# Nanobody substitutions against a mycobacterial DUF3060 protein

The target is a DUF3060 domain-containing protein from Mycobacteriaceae, possibly a single domain of it. The binder is a nanobody (VHH), numbered sequentially along its chain.

Target sequence: MVTAPAAHAIYGDTHIVGQGIRQTVDCNDATLYVLGSQNIINVVGSCWAITVQGSSNTIIADTVVNDITVYGIDQTVFFHNGEPALIDRGRELGMANRLQRVPA

Starting nanobody: QVQLQESGGGLVQAGGSLRLSCAASGITSSRYIMAWYRQTPGKQRERIAIIITENVTNYVDSVKGRFTISRDDAKNTMYLQMNSLIPEDTAVYYCNLVILGKSDVDDFWGRGTQVTVSS

Folding the sequences together gives this model.
């Protein structure tokens, strides 16, 4: 068993649950979870990971370290920095999602 | 004060095309995203297209291949090119603009424009 998660647990994980939420959050090196529909979340600072479930959510992030994982359909995750694993569980079910690094 | 004005709606026959525009005024930030929503009576407003940058867009399946979202940042204007229209596209179309602030998000909506597709 190998673990290096102690640093990202310092501030606890952030959970956004709902529909149509428009919010800026700082991950503080932890994990952001978004569950719902049609949310637009602006993420500042550094995240260990981002996990998105539901439909038509849009996440605009700065730095992501470990992974970006999406479930569901029509999700958009845009990030500027980091080398996260991009895990699209919706694509395995034929659902369209978009995970993309873009310039700052 | 940010204001959004939609235009380009109207009555069109099935198979036809329309181009919607959303002009934004009063914007003082360069970091904003825009989207088109639509609403039919008795249903919740649904997002059909979103544009984050000129190269980063997304669409719901029901409009993919028929609708194209674009933006002209010099004019602070977003467009929706709607082709191959079907009666199911009949709705009020709303422009949404979201300013991504360092600690908050400011959300703005237009008044809507009616699109009616007749068979």
């Amino acid at each position: 068993m190998v673990t290096a998660p102690a640093a990202h647990a310092i501030y606890g994980d952030t959970h956004i649950v709902g529909q149509g939420i428009r919010q800026t959050v700082d991950c503080n090196d932890a994990t952001l979870y978004v569950l719902g529909s049609q949310n637009i979340i602006n993420v500042v600072g550094s995240c260990w990971a981002i996990t998105v479930q539901g439909s038509s959510n849009t996440i605009i992030a700065d730095t992501v370290v470990n992974d970006i994982t999406v479930y569901g359909i029509d999700q958009t995750v845009f990030f500027h920095n980091g080398e996260p694993a991009l895990i699209d569980r919706g694509r395995e079910l034929g659902m369209a999602n978009r995970l993309q690094r873009v310039p700052a | 004060q940010v204001q959004l004005q939609e235009s380009g709606g109207g009555l069109v026959q099935a198979g036809g095309s329309l181009r919607l525009s959303c002009a934004a005024s009063g914007i003082t930030s360069s970091r904003y995203i825009m989207a088109w929503y639509r609403q039919t009576p008795g249903k919740q407003r649904e997002r059909i297209a979103i544009i984050i940058t000129e190269n980063v867009t997304n669409y719901v399946d029901s409009v993919k291949g028929r609708f194209t979202i674009s933006r002209d940042d010099a004019k602070n204007t977003m467009y929706l090119q709607m082709n191959s229209l079907i009666p199911e596209d009949t709705a009020v179309y709303y422009c949404n603009l979201v300013i991504l602030g360092k600690s908050d998000v400011d959300d703005f909506w237009g008044r809507g424009t009616q699109v009616t597709v007749s068979s």

The site lies mostly on strands. Target R22, Q23, T24, I40 and N42 meet the starting binder's CDR3, while target T58, I60, D74, T76, F78 and R98 meet its CDR2. All structures and binding effects here are computed, not measured.

## R31I + D104H

Swapped into the running best, R31I + D104H impairs predicted binding. In CDR1, R31 hydrogen-bonds to target N42, which isoleucine's side chain cannot do. CDR3 position 104 bonds to target T24 through its backbone, and histidine keeps that bond. The lost N42 bond is the likelier cost, though neither substitution is tested alone.

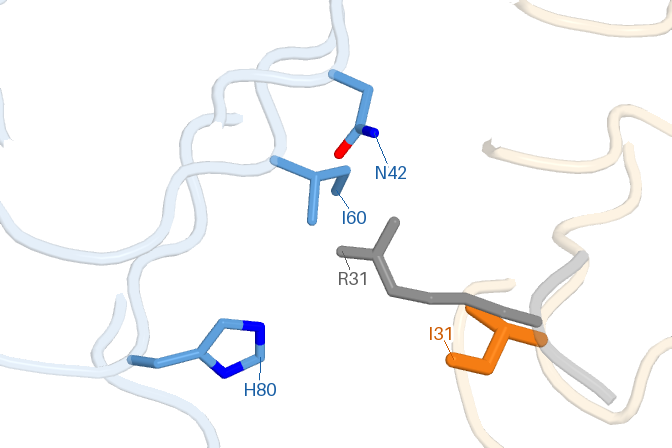
R31I near target N42, I60 and H80, with the old side chain gray, the new one orange and target residues blue. Throughout, dashed lines are the polar contacts of just the one model drawn; the text follows the consensus of the predictions, so the two can differ.

## Y59M + D107T

In a word, the prediction for Y59M + D107T is worse. CDR2 position 59 only grazes target D74 with either side chain. In CDR3, D107 lies against target R22 and forms a salt bridge, whereas neutral threonine offers just a hydrogen bond. Binder V105 also leaves target T24. Losing the charge pair plausibly explains the decline.

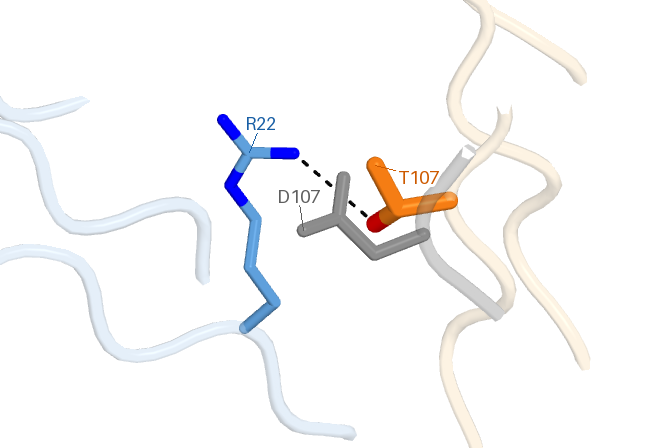
D107T beside target R22.

## I50A + S103T

Modelling I50A + S103T suggests better binding. Alanine gives up the contact of CDR2's I50 with target T58. In CDR3, S103 hardly reaches target T24, but T103 forms a backbone-to-backbone hydrogen bond with it.

The binder shifts: its R47 bonds to target T76, and its V105 reaches target I40 and N42. Binder R31, I33 and Y37 lose their contacts with target N42, I40 and R22, respectively. The gain may come from this reseating as a whole. Both substitutions carry forward.

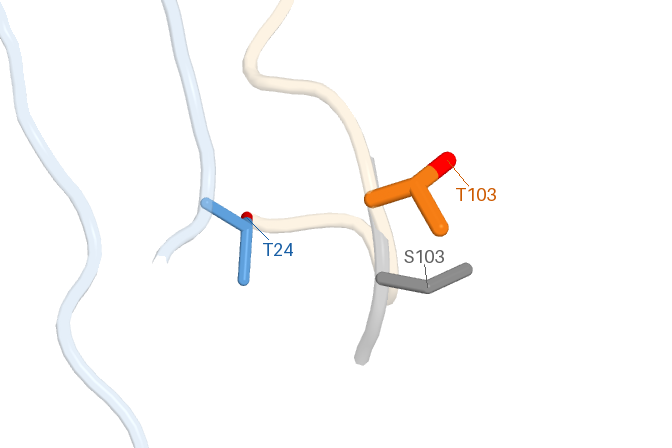
S103T beside target T24.

## Y59N + K102G

Given Y59N + K102G, predicted binding drops sharply, and no reliable complex emerges. Binder Y59 only brushes target R98, and K102 in CDR3 only brushes target T24, so contacts do not explain the result. Glycine might loosen CDR3, or tyrosine might support the nanobody's own structure.

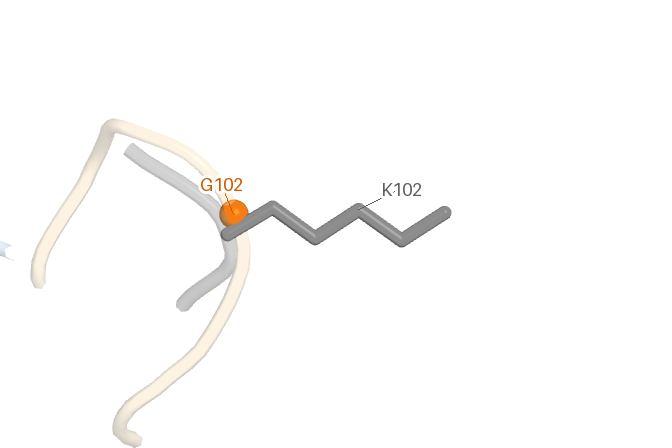
K102G, with no target residue close enough to draw.

## N58L + K102P

Compared with the running best, N58L + K102P produces tighter predicted binding. In CDR2, N58 rests on target F78 and hydrogen-bonds to target R98 and Q100. Leucine instead lies against target T76, F78 and R98, whose carbon-rich parts can suit a nonpolar partner. P102 only skims target T24 and V44, but may stiffen CDR3.

The binder shifts again. Its R31 regains target N42, V56 meets target F78, and the T57 backbone bonds to target R98. Binder I33, R47 and V105 let go of target I60, T76 and I40, respectively. Both substitutions carry forward.

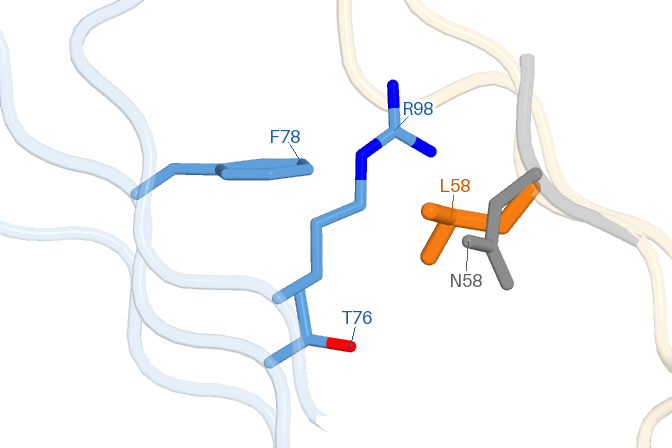
N58L with target T76, F78 and R98, the old binder laid onto the new pose.

## R31Y + V105L

The modelled interaction of R31Y + V105L loses strength against the running best. Y31 hydrogen-bonds to target H80 in place of N42. In CDR3, V105 covers target R22, Q23 and T24, while the longer leucine trades T24 for I40. Either exchange could be the poorer fit.

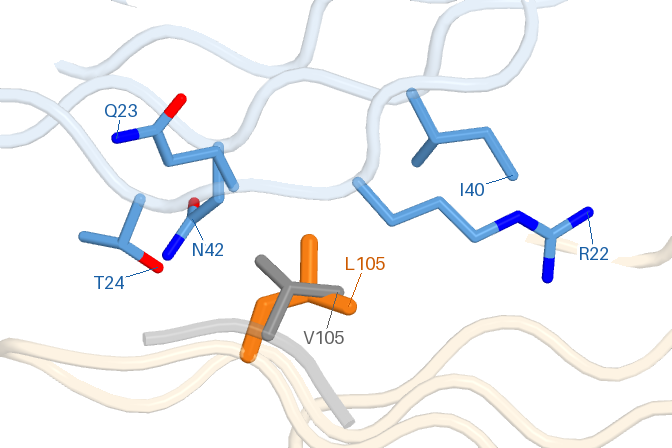
V105L among target R22, Q23, T24, I40 and N42.

## R31G + G101D

Swapped into the running best, R31G + G101D severely impairs predicted binding. Glycine at 31 loses the bond to target N42. In CDR3, D101 keeps glycine's backbone bonds to target T24 and N42, and binder I33 gains target I60. Besides the missing arginine, a charged side chain at a close backbone contact may be costly.

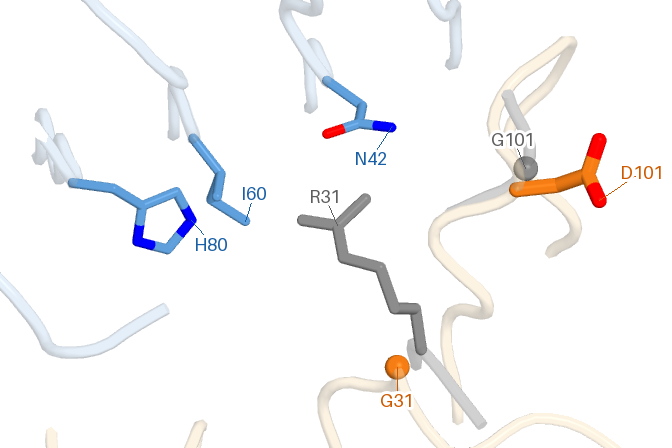
G101D and R31G near target N42, I60 and H80.

## E54K + V56P

The one-word prediction for E54K + V56P, both in CDR2, is better. Position 54 makes no lasting target contact with either charge. V56 touches target F78 and V102, and proline keeps only F78. However, binder N55 now settles against both, and the backbone of framework R45 bonds to target Q38. Proline may hold the loop in a favorable shape, although the charge reversal could also contribute. Both substitutions carry forward.

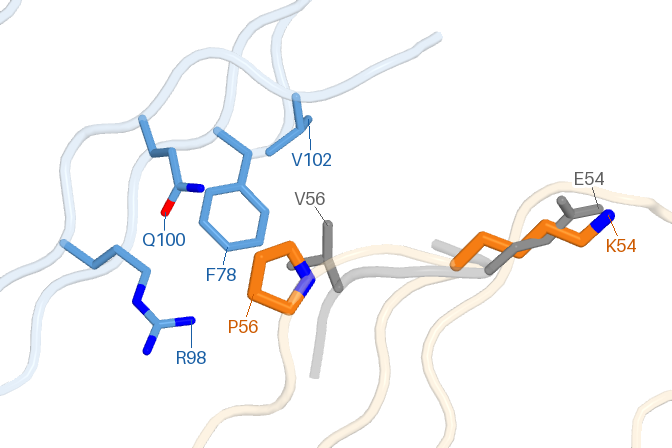
V56P and E54K with target F78, R98, Q100 and V102.

## P56V + L58K

Modelling P56V + L58K suggests much poorer binding. Valine still touches target F78, but the contacts recently gained by binder N55 and R45 disappear. K58 replaces leucine's packing against target T76 and R98 with a salt bridge to target D74 and a hydrogen bond to T76. These polar bonds apparently cannot make up for what is lost.

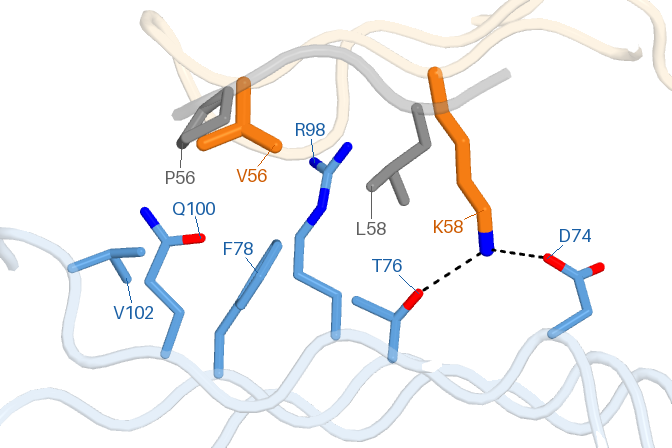
L58K and P56V with target D74, T76, F78, R98, Q100 and V102.

## L58N + L100F

Given L58N + L100F, predicted binding falls steeply, with no dependable placement of the binder. Asparagine replaces the leucine lying against target T76 and R98. In CDR3, L100 rests on target N42, where a rigid aromatic ring may be too bulky. The two effects cannot be separated.

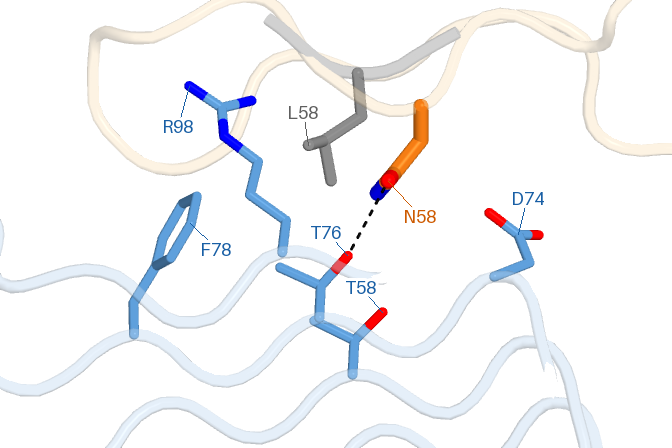
L58N with target T58, D74, T76, F78 and R98.

## V105F + D107S

Compared with the running best, V105F + D107S produces far looser predicted binding and no trustworthy complex. Both CDR3 residues normally contact target R22. Serine cannot replace aspartate's salt bridge, and phenylalanine may not fit where valine sits against target R22, Q23 and T24.

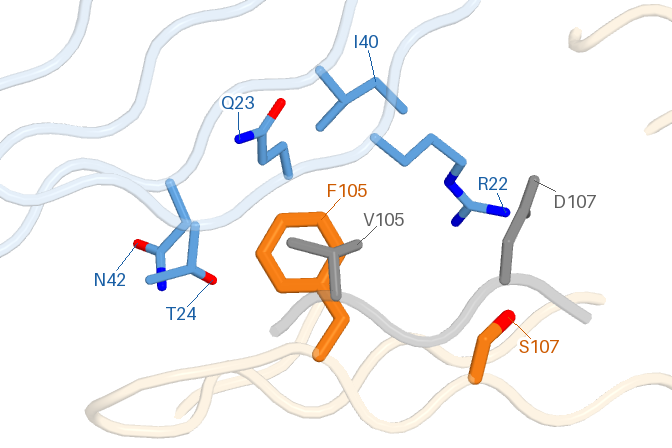
V105F and D107S with target R22, Q23, T24, I40 and N42.

## N55D + L100I

The modelled interaction of N55D + L100I loses much strength against the running best. Binder N55 lies against target F78 and V102, but D55 holds neither, perhaps because a charge is poorly suited to that nonpolar patch. I100 still touches target N42, though its different branching could matter. Framework Y37 also loses its bond to target R22.

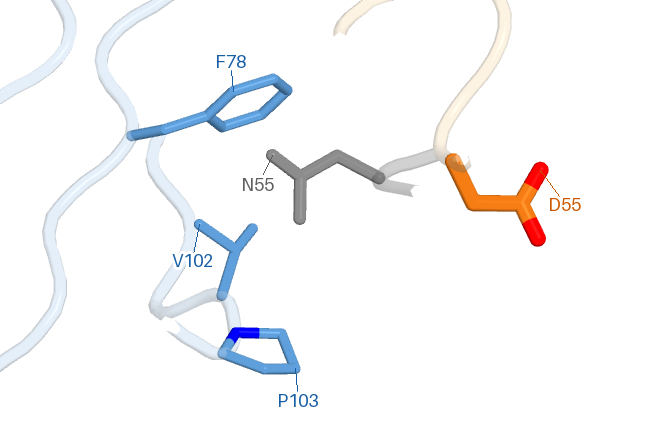
N55D near target F78, V102 and P103.

## I33D + P56L

Swapped into the running best, I33D + P56L greatly impairs predicted binding, leaving the binder's position uncertain. In CDR1, I33 contacts target I40, a hydrophobic partner ill suited to aspartate. Leucine at 56 could still be compatible with target F78, but lacks proline's backbone constraint. Either substitution may be responsible.

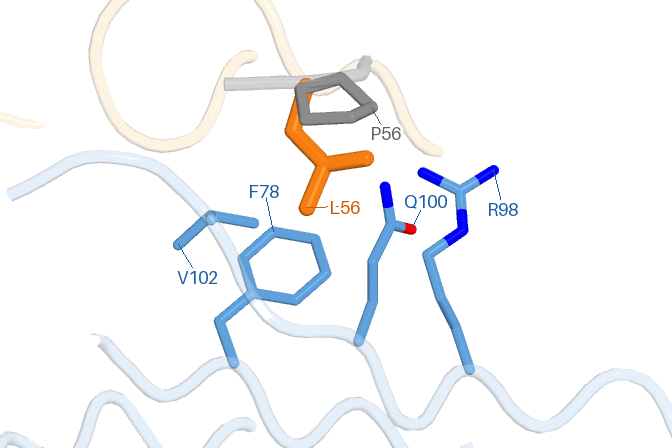
P56L with target F78, R98, Q100 and V102, the variant laid onto the earlier design's pose.

## P56Y + L58P

Summed up in a word, P56Y + L58P is predicted to be neutral. Y56 extends beyond target F78 to T76 and R98, the residues that L58 covered, while P58 only grazes target D74. Binder R47 gains a salt bridge to target D74 and a backbone bond to target Q38, and binder I52 reaches target T58. Binder N55 loses target F78 and V102, and T57 loses its bond to target R98.

Tyrosine seems to take over leucine's role. The running best stays unchanged.

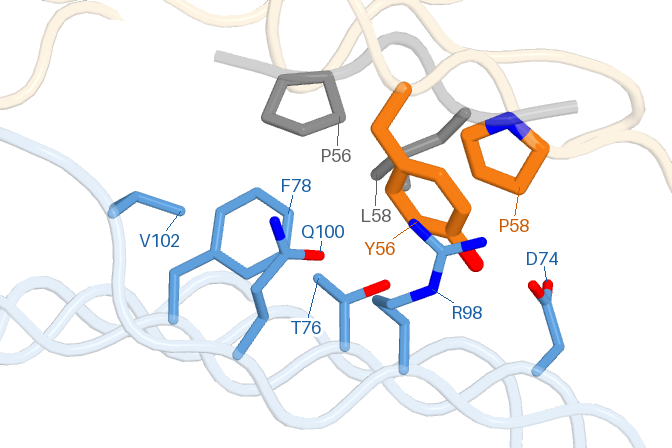
P56Y and L58P with target D74, T76, F78, R98, Q100 and V102.

## L58N + P102K

Modelling L58N + P102K, which restores the starting residues at both positions, suggests far poorer binding. N58 hydrogen-bonds to target T76 instead of packing against T76 and R98. K102 skims target T24 and V44 as proline does, and binder R31 gains a bond to target H80. The result supports the value of L58 and P102 as a pair, without showing which matters more.

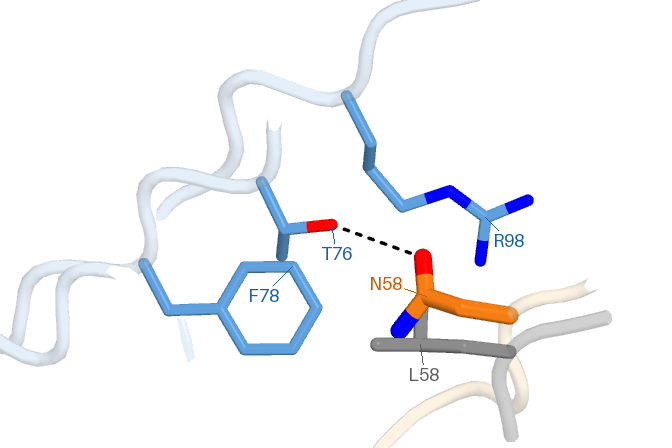
L58N with target T76, F78 and R98.

## I52L + L100G

Given I52L + L100G, predicted binding drops heavily, and no convincing complex forms. In CDR2, I52 fits against target I60 and F78, where leucine would be equally hydrophobic but differently shaped. Glycine removes the side chain resting on target N42 and may make CDR3 too flexible. The cost of each alone is unknown.

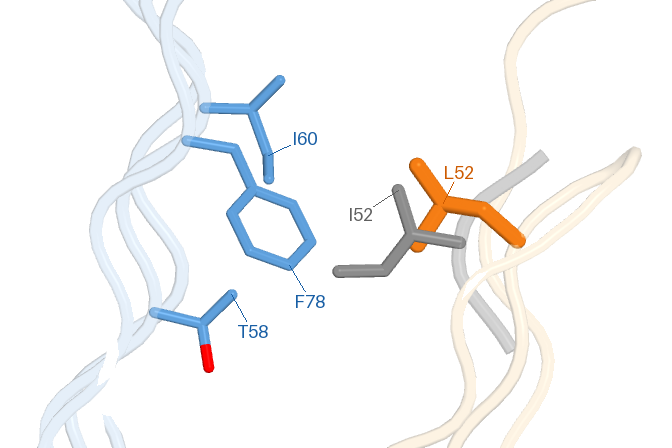
I52L with target T58, I60 and F78, the variant laid onto the earlier design's pose.

## The best design

The best design carries I50A + E54K + V56P + N58L + K102P + S103T. It is predicted to bind far better than the starting nanobody, and its interface is modelled with confidence.

Final sequence: QVQLQESGGGLVQAGGSLRLSCAASGITSSRYIMAWYRQTPGKQRERIAAIITKNPTLYVDSVKGRFTISRDDAKNTMYLQMNSLIPEDTAVYYCNLVILGPTDVDDFWGRGTQVTVSS

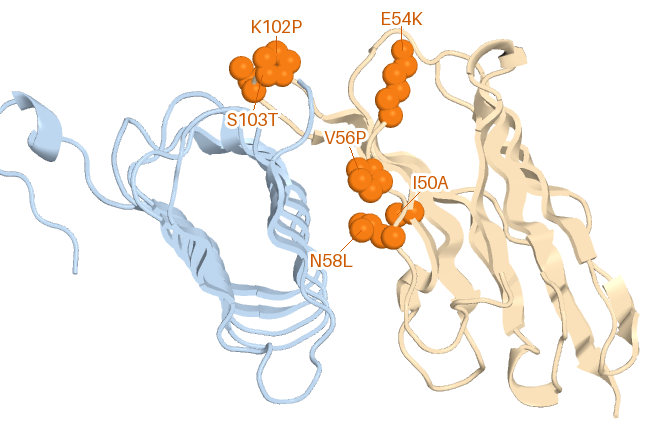
The whole final complex, with the target pale blue, the binder pale orange and side chains that differ from the start as orange spheres.

## What this target wants

Every candidate changes a pair of residues, so preferences at single positions are inferences.

Around target I60, T76, F78, R98 and V102, the predictions favor close, largely nonpolar packing from CDR2: I52, an uncharged N55, P56 and L58, with the T57 backbone bonding to target R98. Y56 with P58 is a comparable alternative.

Along target R22, Q23, T24 and N42, they favor backbone hydrogen bonds from binder G101 and D104, leucine at 100, a compact valine at 105, and an acidic residue at 107 to pair with R22. Binder P102 and T103 accompany predicted gains, possibly by shaping CDR3. Binder I33 and V98 cover target I40, R31 bonds to target N42, and framework Y37, R45 and R47 add hydrogen bonds.

The predictions disfavor aspartate at binder positions 33, 55 and 101, lysine or a return to asparagine at 58, larger side chains at 105, and replacing R31, Y59, L100 or D107. A new hydrogen bond or salt bridge is no assurance of better predicted binding when it comes at the expense of packing.